The target, a predicted transcriptional regulator from bacteria: MNTNIKLNNRLKVARAELNISQGQLASMAGVSRQTISSIETGQYCPSAKLALILSKCLQKNFEDLFYLEEE

The starting binder, a nanobody: QVQLVESGGGLVQAGASLRLSCAASGSSLLKLVKEMGWYRQAPGKQRELVAAIDVILGSTNYADSVKGRFTISRDRAKNMVYLQMNSLKPEDTAVYYCNFKIASDSGTEDSWGQGTQVTVSS

The site comprised the target's helical residues L18, G23, Q24, S27, M28, A29, K56 and C57, along with loop residues I20, S21, G30 and Q59. Numbering is sequential along each chain and follows no antibody scheme.

At the start, the binder's CDR1 placed K31, L32 and K34 across target L18, I20, Q24 and M28. CDR2 set I56 against target K56 and C57. In CDR3, A103 rested on target S27 and M28, while S104, D105 and G107 supplied hydrogen bonds. All structures and binding effects here came from computation, not experiment. Each design was compared with the baseline, the best binder up to that point.

## Design 1: position 103

The predicted affinity for A to V at position 103, set against the baseline, came out behind. Alanine had fitted against target S27 and M28, whereas the valine design could not be placed reliably. Its branched side chain probably needed more room than this spot offered.

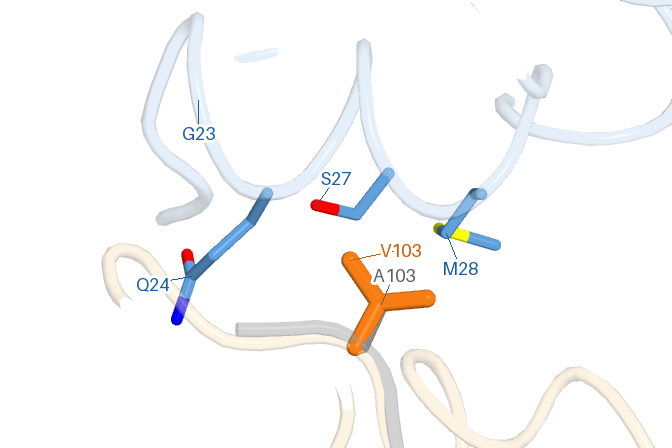
A to V at position 103, overlaid on the earlier pose, with the old side chain gray, the new one orange, and target G23, Q24, S27 and M28 blue. Only one of the repeated predictions is pictured each time, with dashes for its possible hydrogen bonds; only those that persist from model to model count as bonds in the text.

## Design 2: position 57

In a word, the predicted effect of L to I at position 57 was neutral. Neither side chain kept a consistent contact with the target, so moving the branch point apparently mattered little. The baseline was unchanged.

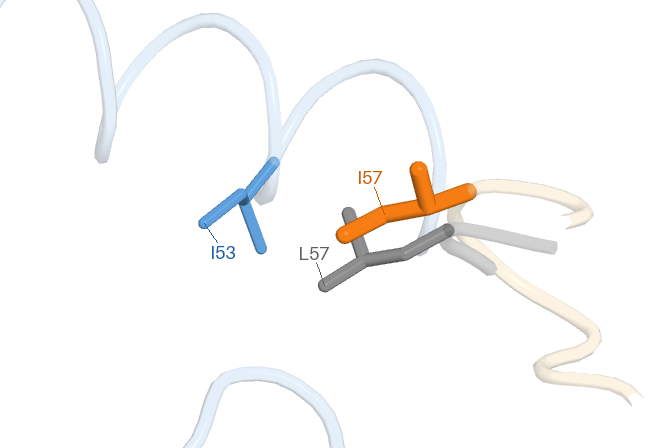
L to I at position 57, with target I53.

## Design 3: positions 34, 56, 103 and 105

This design combined K to Y at position 34, I to W at 56, A to Y at 103 and D to N at 105; modelled affinity fell far below the baseline. The first three original residues had lain against target S27, M28, K56 and C57, and D105 had hydrogen-bonded to target S21 and Q24. No dependable binding geometry remained. Aromatic crowding or the lost charge at 105 could have contributed, but the causes were inseparable.

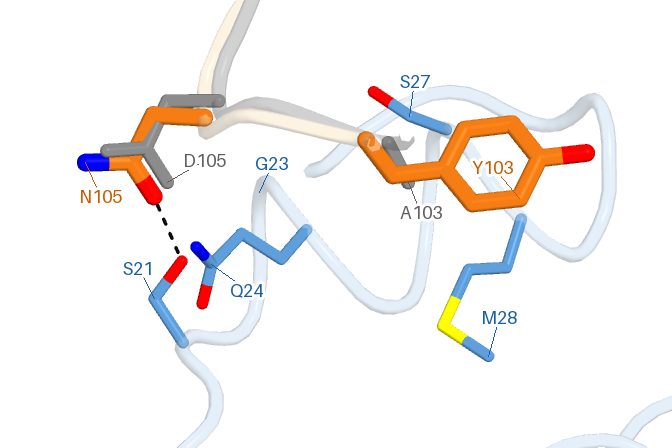
D to N at position 105 and A to Y at 103, with target S21, G23, Q24, S27 and M28.

## Design 4: position 32

Applied to the baseline, L to Y at position 32 strongly disfavored predicted binding. Leucine had nestled among target I20, Q24 and M28, but with tyrosine the binder's placement became uncertain. A large, rigid ring may have suited this partly hydrophobic patch poorly.

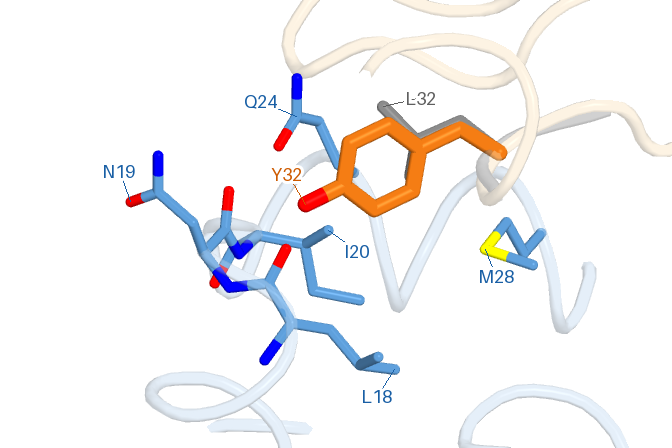
L to Y at position 32, overlaid on the earlier pose, with target L18, N19, I20, Q24 and M28.

## Design 5: position 104

With S to T at position 104, computed affinity came out ahead of the baseline. Both residues hydrogen-bonded to target S27 through their backbone, so the contacts did not explain the gain. Threonine's branching may have steadied the loop. This design became the baseline.

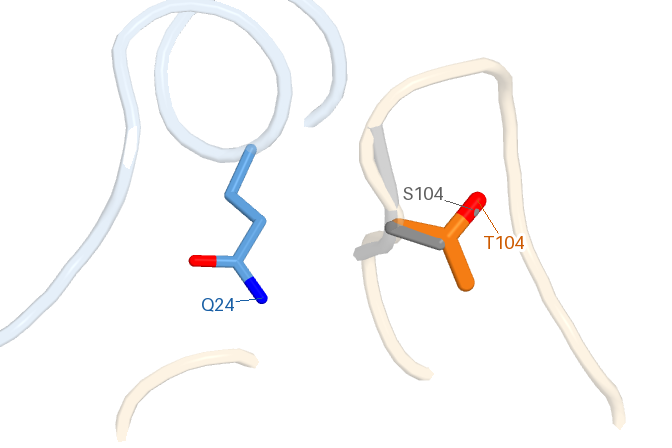
S to T at position 104, with target Q24.

## Design 6: position 106

The prediction for S to D at position 106 was, in a word, neutral. Serine and aspartate each only grazed target S27, which probably left the new charge little to act on. The baseline kept serine.

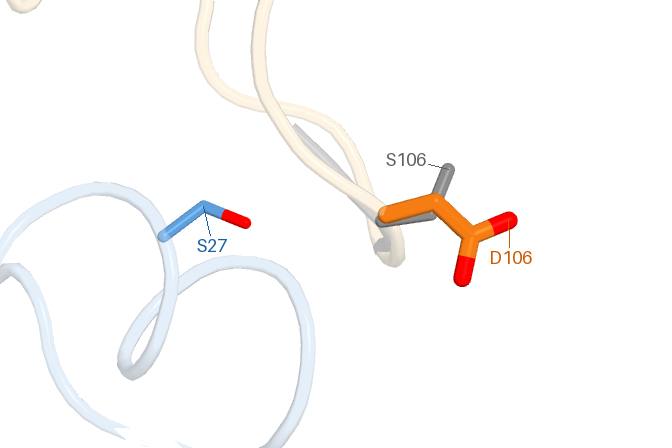
S to D at position 106, with target S27.

## Design 7: position 32

The binder received L to F at position 32; expected affinity dropped sharply relative to the baseline. Leucine's fit against target I20, Q24 and M28 gave way to an unresolved complex. Since phenylalanine lacks tyrosine's hydroxyl and also fared badly, the ring itself was the likelier problem.

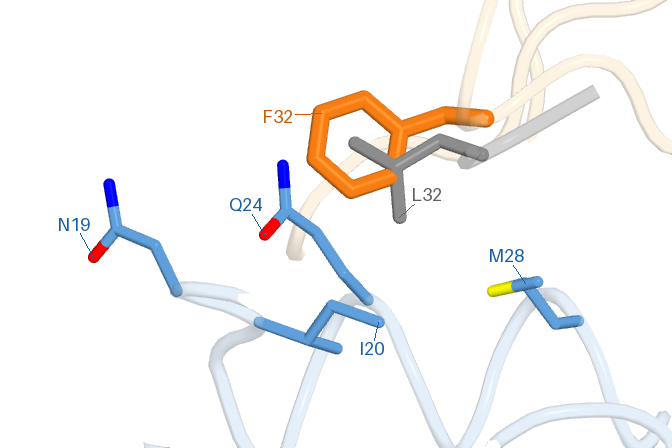
L to F at position 32, with target N19, I20, Q24 and M28.

## Design 8: positions 31, 104, 105 and 106

Applied together, K to R at position 31, T to A at 104, D to L at 105 and S to F at 106 heavily disfavored modelled binding. Binder K31 had lain along target L18 and I20 and hydrogen-bonded to the L18 backbone, while T104 and D105 had bonded to target S27, S21 and Q24. The new design had no trustworthy placement. Leucine cannot make aspartate's side-chain hydrogen bonds, a plausible cause that this combination did not isolate.

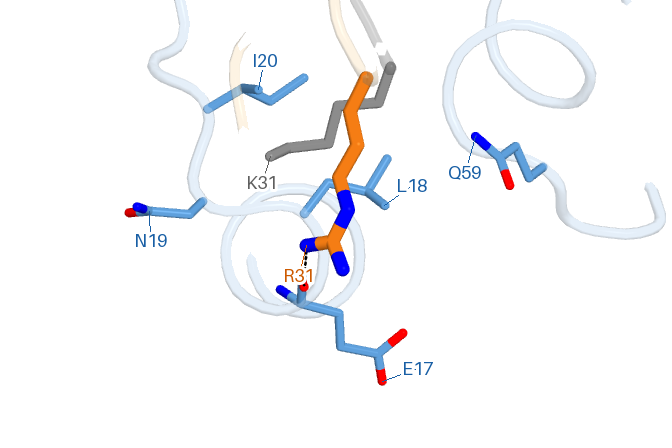
K to R at position 31, with target E17, L18, N19, I20 and Q59.

## Design 9: positions 34, 56, 104 and 107

With K to H at position 34, I to M at 56, T to P at 104 and G to L at 107, predicted affinity came out far behind. In the baseline, K34 lay on target M28 and hydrogen-bonded to the S27 backbone, I56 met target K56 and C57, and the backbones of T104 and G107 bonded to S27. No clear arrangement replaced these contacts. Adding proline and removing glycine both restrict a backbone, so CDR3 may have been distorted, though any of the four could have contributed.

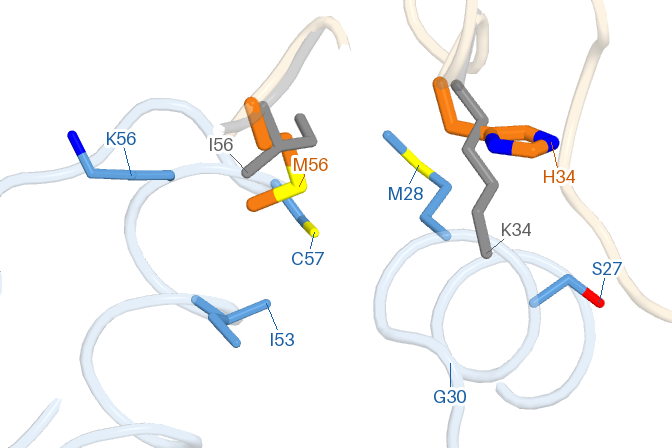
I to M at position 56 and K to H at 34, overlaid on the earlier pose, with target S27, M28, G30, I53, K56 and C57.

## Design 10: position 34

Put briefly, K to W at position 34 was predicted to be much worse. Lysine had offered a slender chain to target M28 and a hydrogen bond to the S27 backbone; with tryptophan, the binder found no convincing position. The bulky indole probably could not fill that double role.

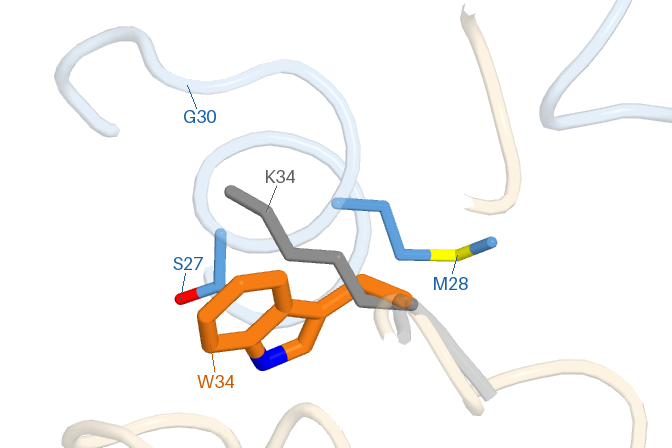
K to W at position 34, overlaid on the earlier pose, with target S27, M28 and G30.

## Design 11: position 56

The binder received I to T at position 56; computed affinity decreased relative to the baseline. Threonine still lay against target K56 and C57, while binder K34 moved its hydrogen bond from the backbone of target S27 to that of M28. The smaller, more polar side chain may have buried less hydrophobic surface despite keeping the same neighbors.

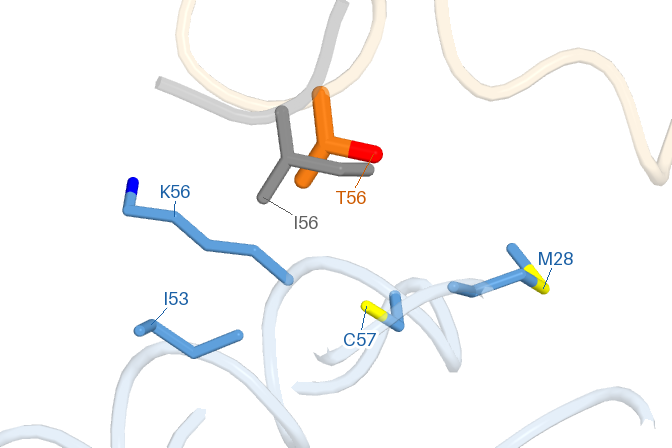
I to T at position 56, with target M28, I53, K56 and C57.

## Design 12: position 106

Applied to the baseline, S to Y at position 106 was neutral for predicted binding and was not kept. Tyrosine, like serine, merely brushed target S27, suggesting that this position had room to spare.

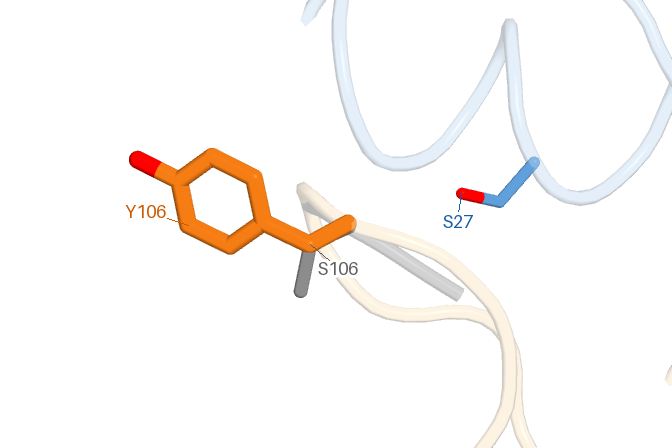
S to Y at position 106, with target S27.

## Design 13: positions 56, 104, 105 and 107

With I to V at position 56, T to P at 104, D to N at 105 and G to D at 107, modelled affinity came out far behind the baseline. Binder I56 had met target K56 and C57, and the CDR3 residues had hydrogen-bonded to target S21, Q24 and S27. The new complex was too uncertain to assign contacts. Disruption of CDR3 was plausible, but no single substitution could be blamed.

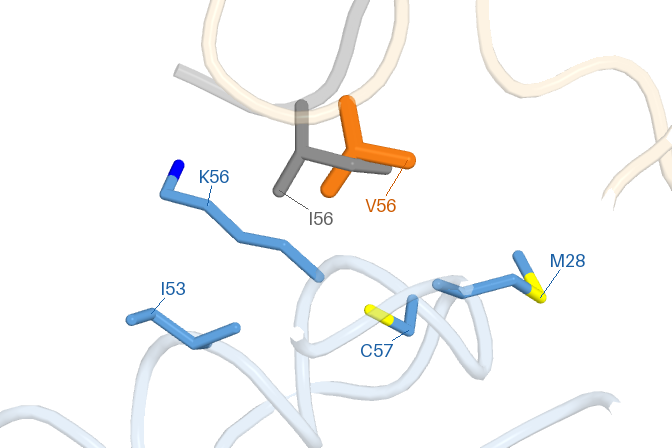
I to V at position 56, with target M28, I53, K56 and C57.

## Design 14: positions 54, 55, 57 and 106

For D to N at position 54, V to T at 55, L to I at 57 and S to D at 106, the one-word prediction was better. Positions 54 and 55 had no lasting target contact before or after. Position 57 lost a faint touch on target I53, and 106 still skimmed target S27. Elsewhere, binder K34 gained packing against target S27, while binder I56 lost its contact with target C57.

These shifts did not clearly explain the gain. The substitutions at 57 and 106 had each been neutral alone, which hinted at 54, 55 or a combined effect. All four entered the new baseline.

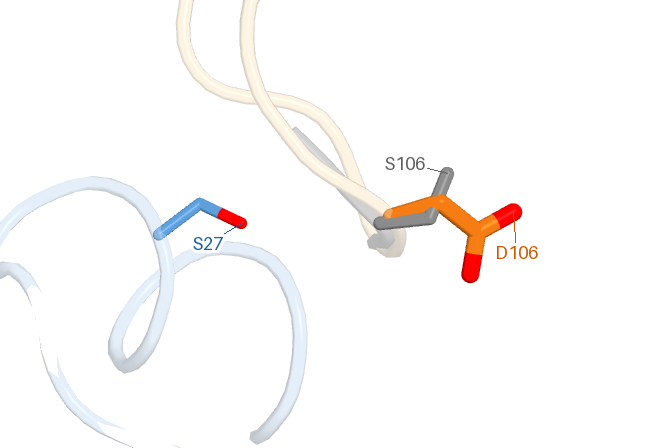
S to D at position 106, with target S27.

## Design 15: position 106

The binder received D to Y at position 106; expected affinity roughly matched the baseline. Either side chain made only glancing contact with target S27, so the ring apparently found no useful surface. Aspartate stayed.

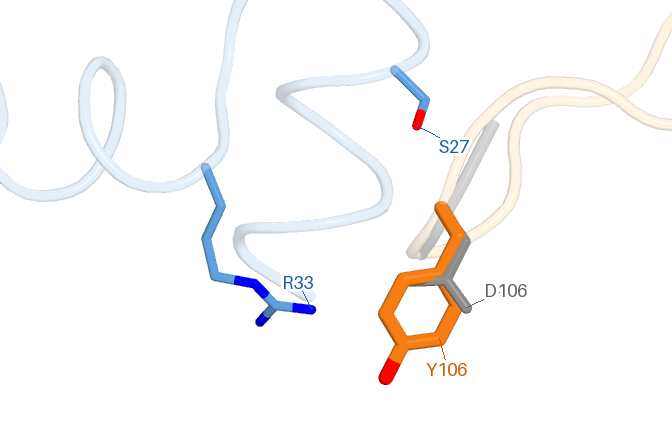
D to Y at position 106, with target S27 and R33.

## Design 16: position 105

Applied to the baseline, D to G at position 105 strongly disfavored computed binding. Aspartate had hydrogen-bonded to target S21 and the Q24 backbone, whereas glycine scarcely reached target G23 and Q24. Binder T104 also lost its backbone hydrogen bond to target S27. This suggested that the carboxylate both gripped the target and held the neighboring loop in place.

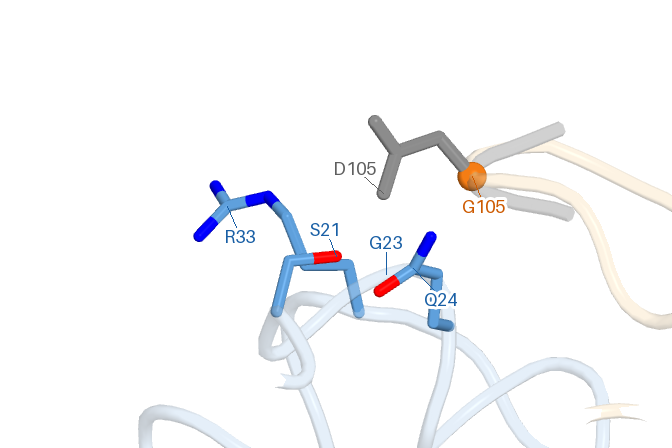
D to G at position 105, with target S21, G23, Q24 and R33.

## Design 17: position 106

With D to K at position 106, predicted affinity came out about even with the baseline, which was retained. Lysine touched target S27 as lightly as aspartate had. Tolerance of a charge reversal fitted a side chain facing mostly solvent.

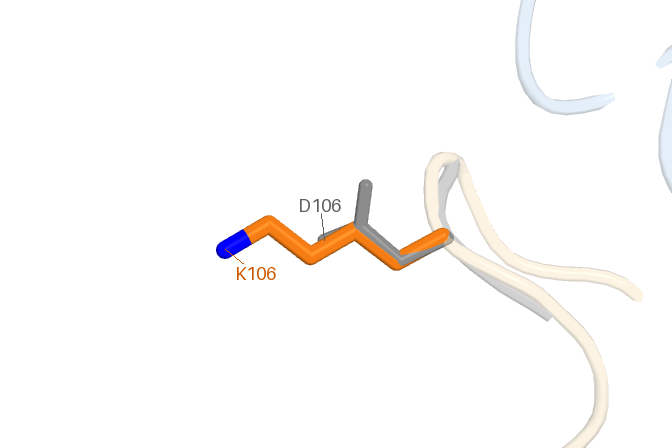
D to K at position 106, with no target residue near enough to be drawn.

## Design 18: position 108

In a word, T to L at position 108 was predicted to be better. Threonine had made no stable target contact, and leucine just reached target S27. Binder K34 stopped packing against S27 and moved its hydrogen bond from the S27 backbone to that of target M28, while binder I56 gained contact with M28.

The benefit may have been indirect, through a closer fit around M28. The K34 switch alone was an unlikely explanation, because it had also accompanied the decline in design 11. Leucine was kept.

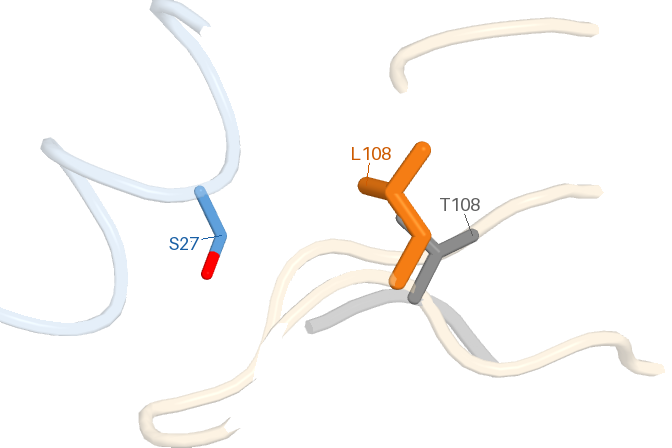
T to L at position 108, with target S27.

## The resulting binder

The best design overall was design 18: QVQLVESGGGLVQAGASLRLSCAASGSSLLKLVKEMGWYRQAPGKQRELVAAINTIIGSTNYADSVKGRFTISRDRAKNMVYLQMNSLKPEDTAVYYCNFKIATDDGLEDSWGQGTQVTVSS

It carried D to N at position 54, V to T at 55, L to I at 57, S to T at 104, S to D at 106 and T to L at 108. Its predicted binding was far better than the starting binder's, with moderate confidence in the modelled interface.

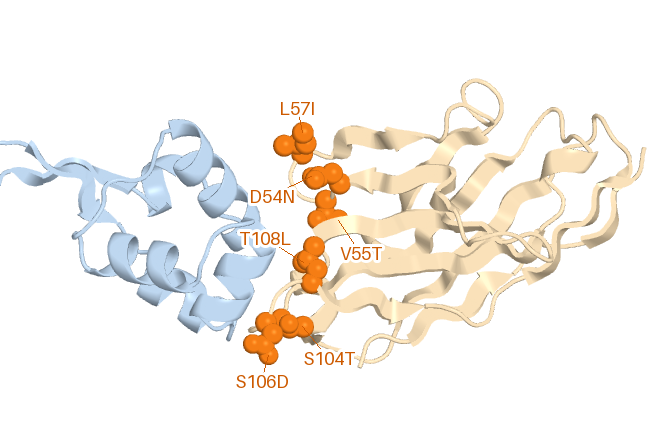
The whole final complex, with the target pale blue, the binder pale orange and the side chains that differ from the start as orange spheres.

## What the target wanted

The predictions favored aliphatic packing around target M28 and its neighbors. That meant binder leucine at 32 against target I20 and Q24, isoleucine at 56 against target M28 and K56, and a small alanine at 103 against target S27 and M28. Binder lysines at 31 and 34 combined packing with hydrogen bonds to the backbones of target L18 and M28, respectively, although 31 was never varied alone.

In CDR3, the predictions favored aspartate at 105 to hydrogen-bond with target S21 and Q24, and a backbone able to bond with target S27 from 104 and 107. Threonine was preferred to serine at 104; glycine at 107 was changed only in combinations. At the interface's edge, leucine was preferred to threonine at 108, while 106 accepted small, aromatic and charged residues.

The predictions argued against aromatic rings at 32, tryptophan at 34, threonine at 56, valine at 103, glycine at 105, and replacing several of the main contact residues at once.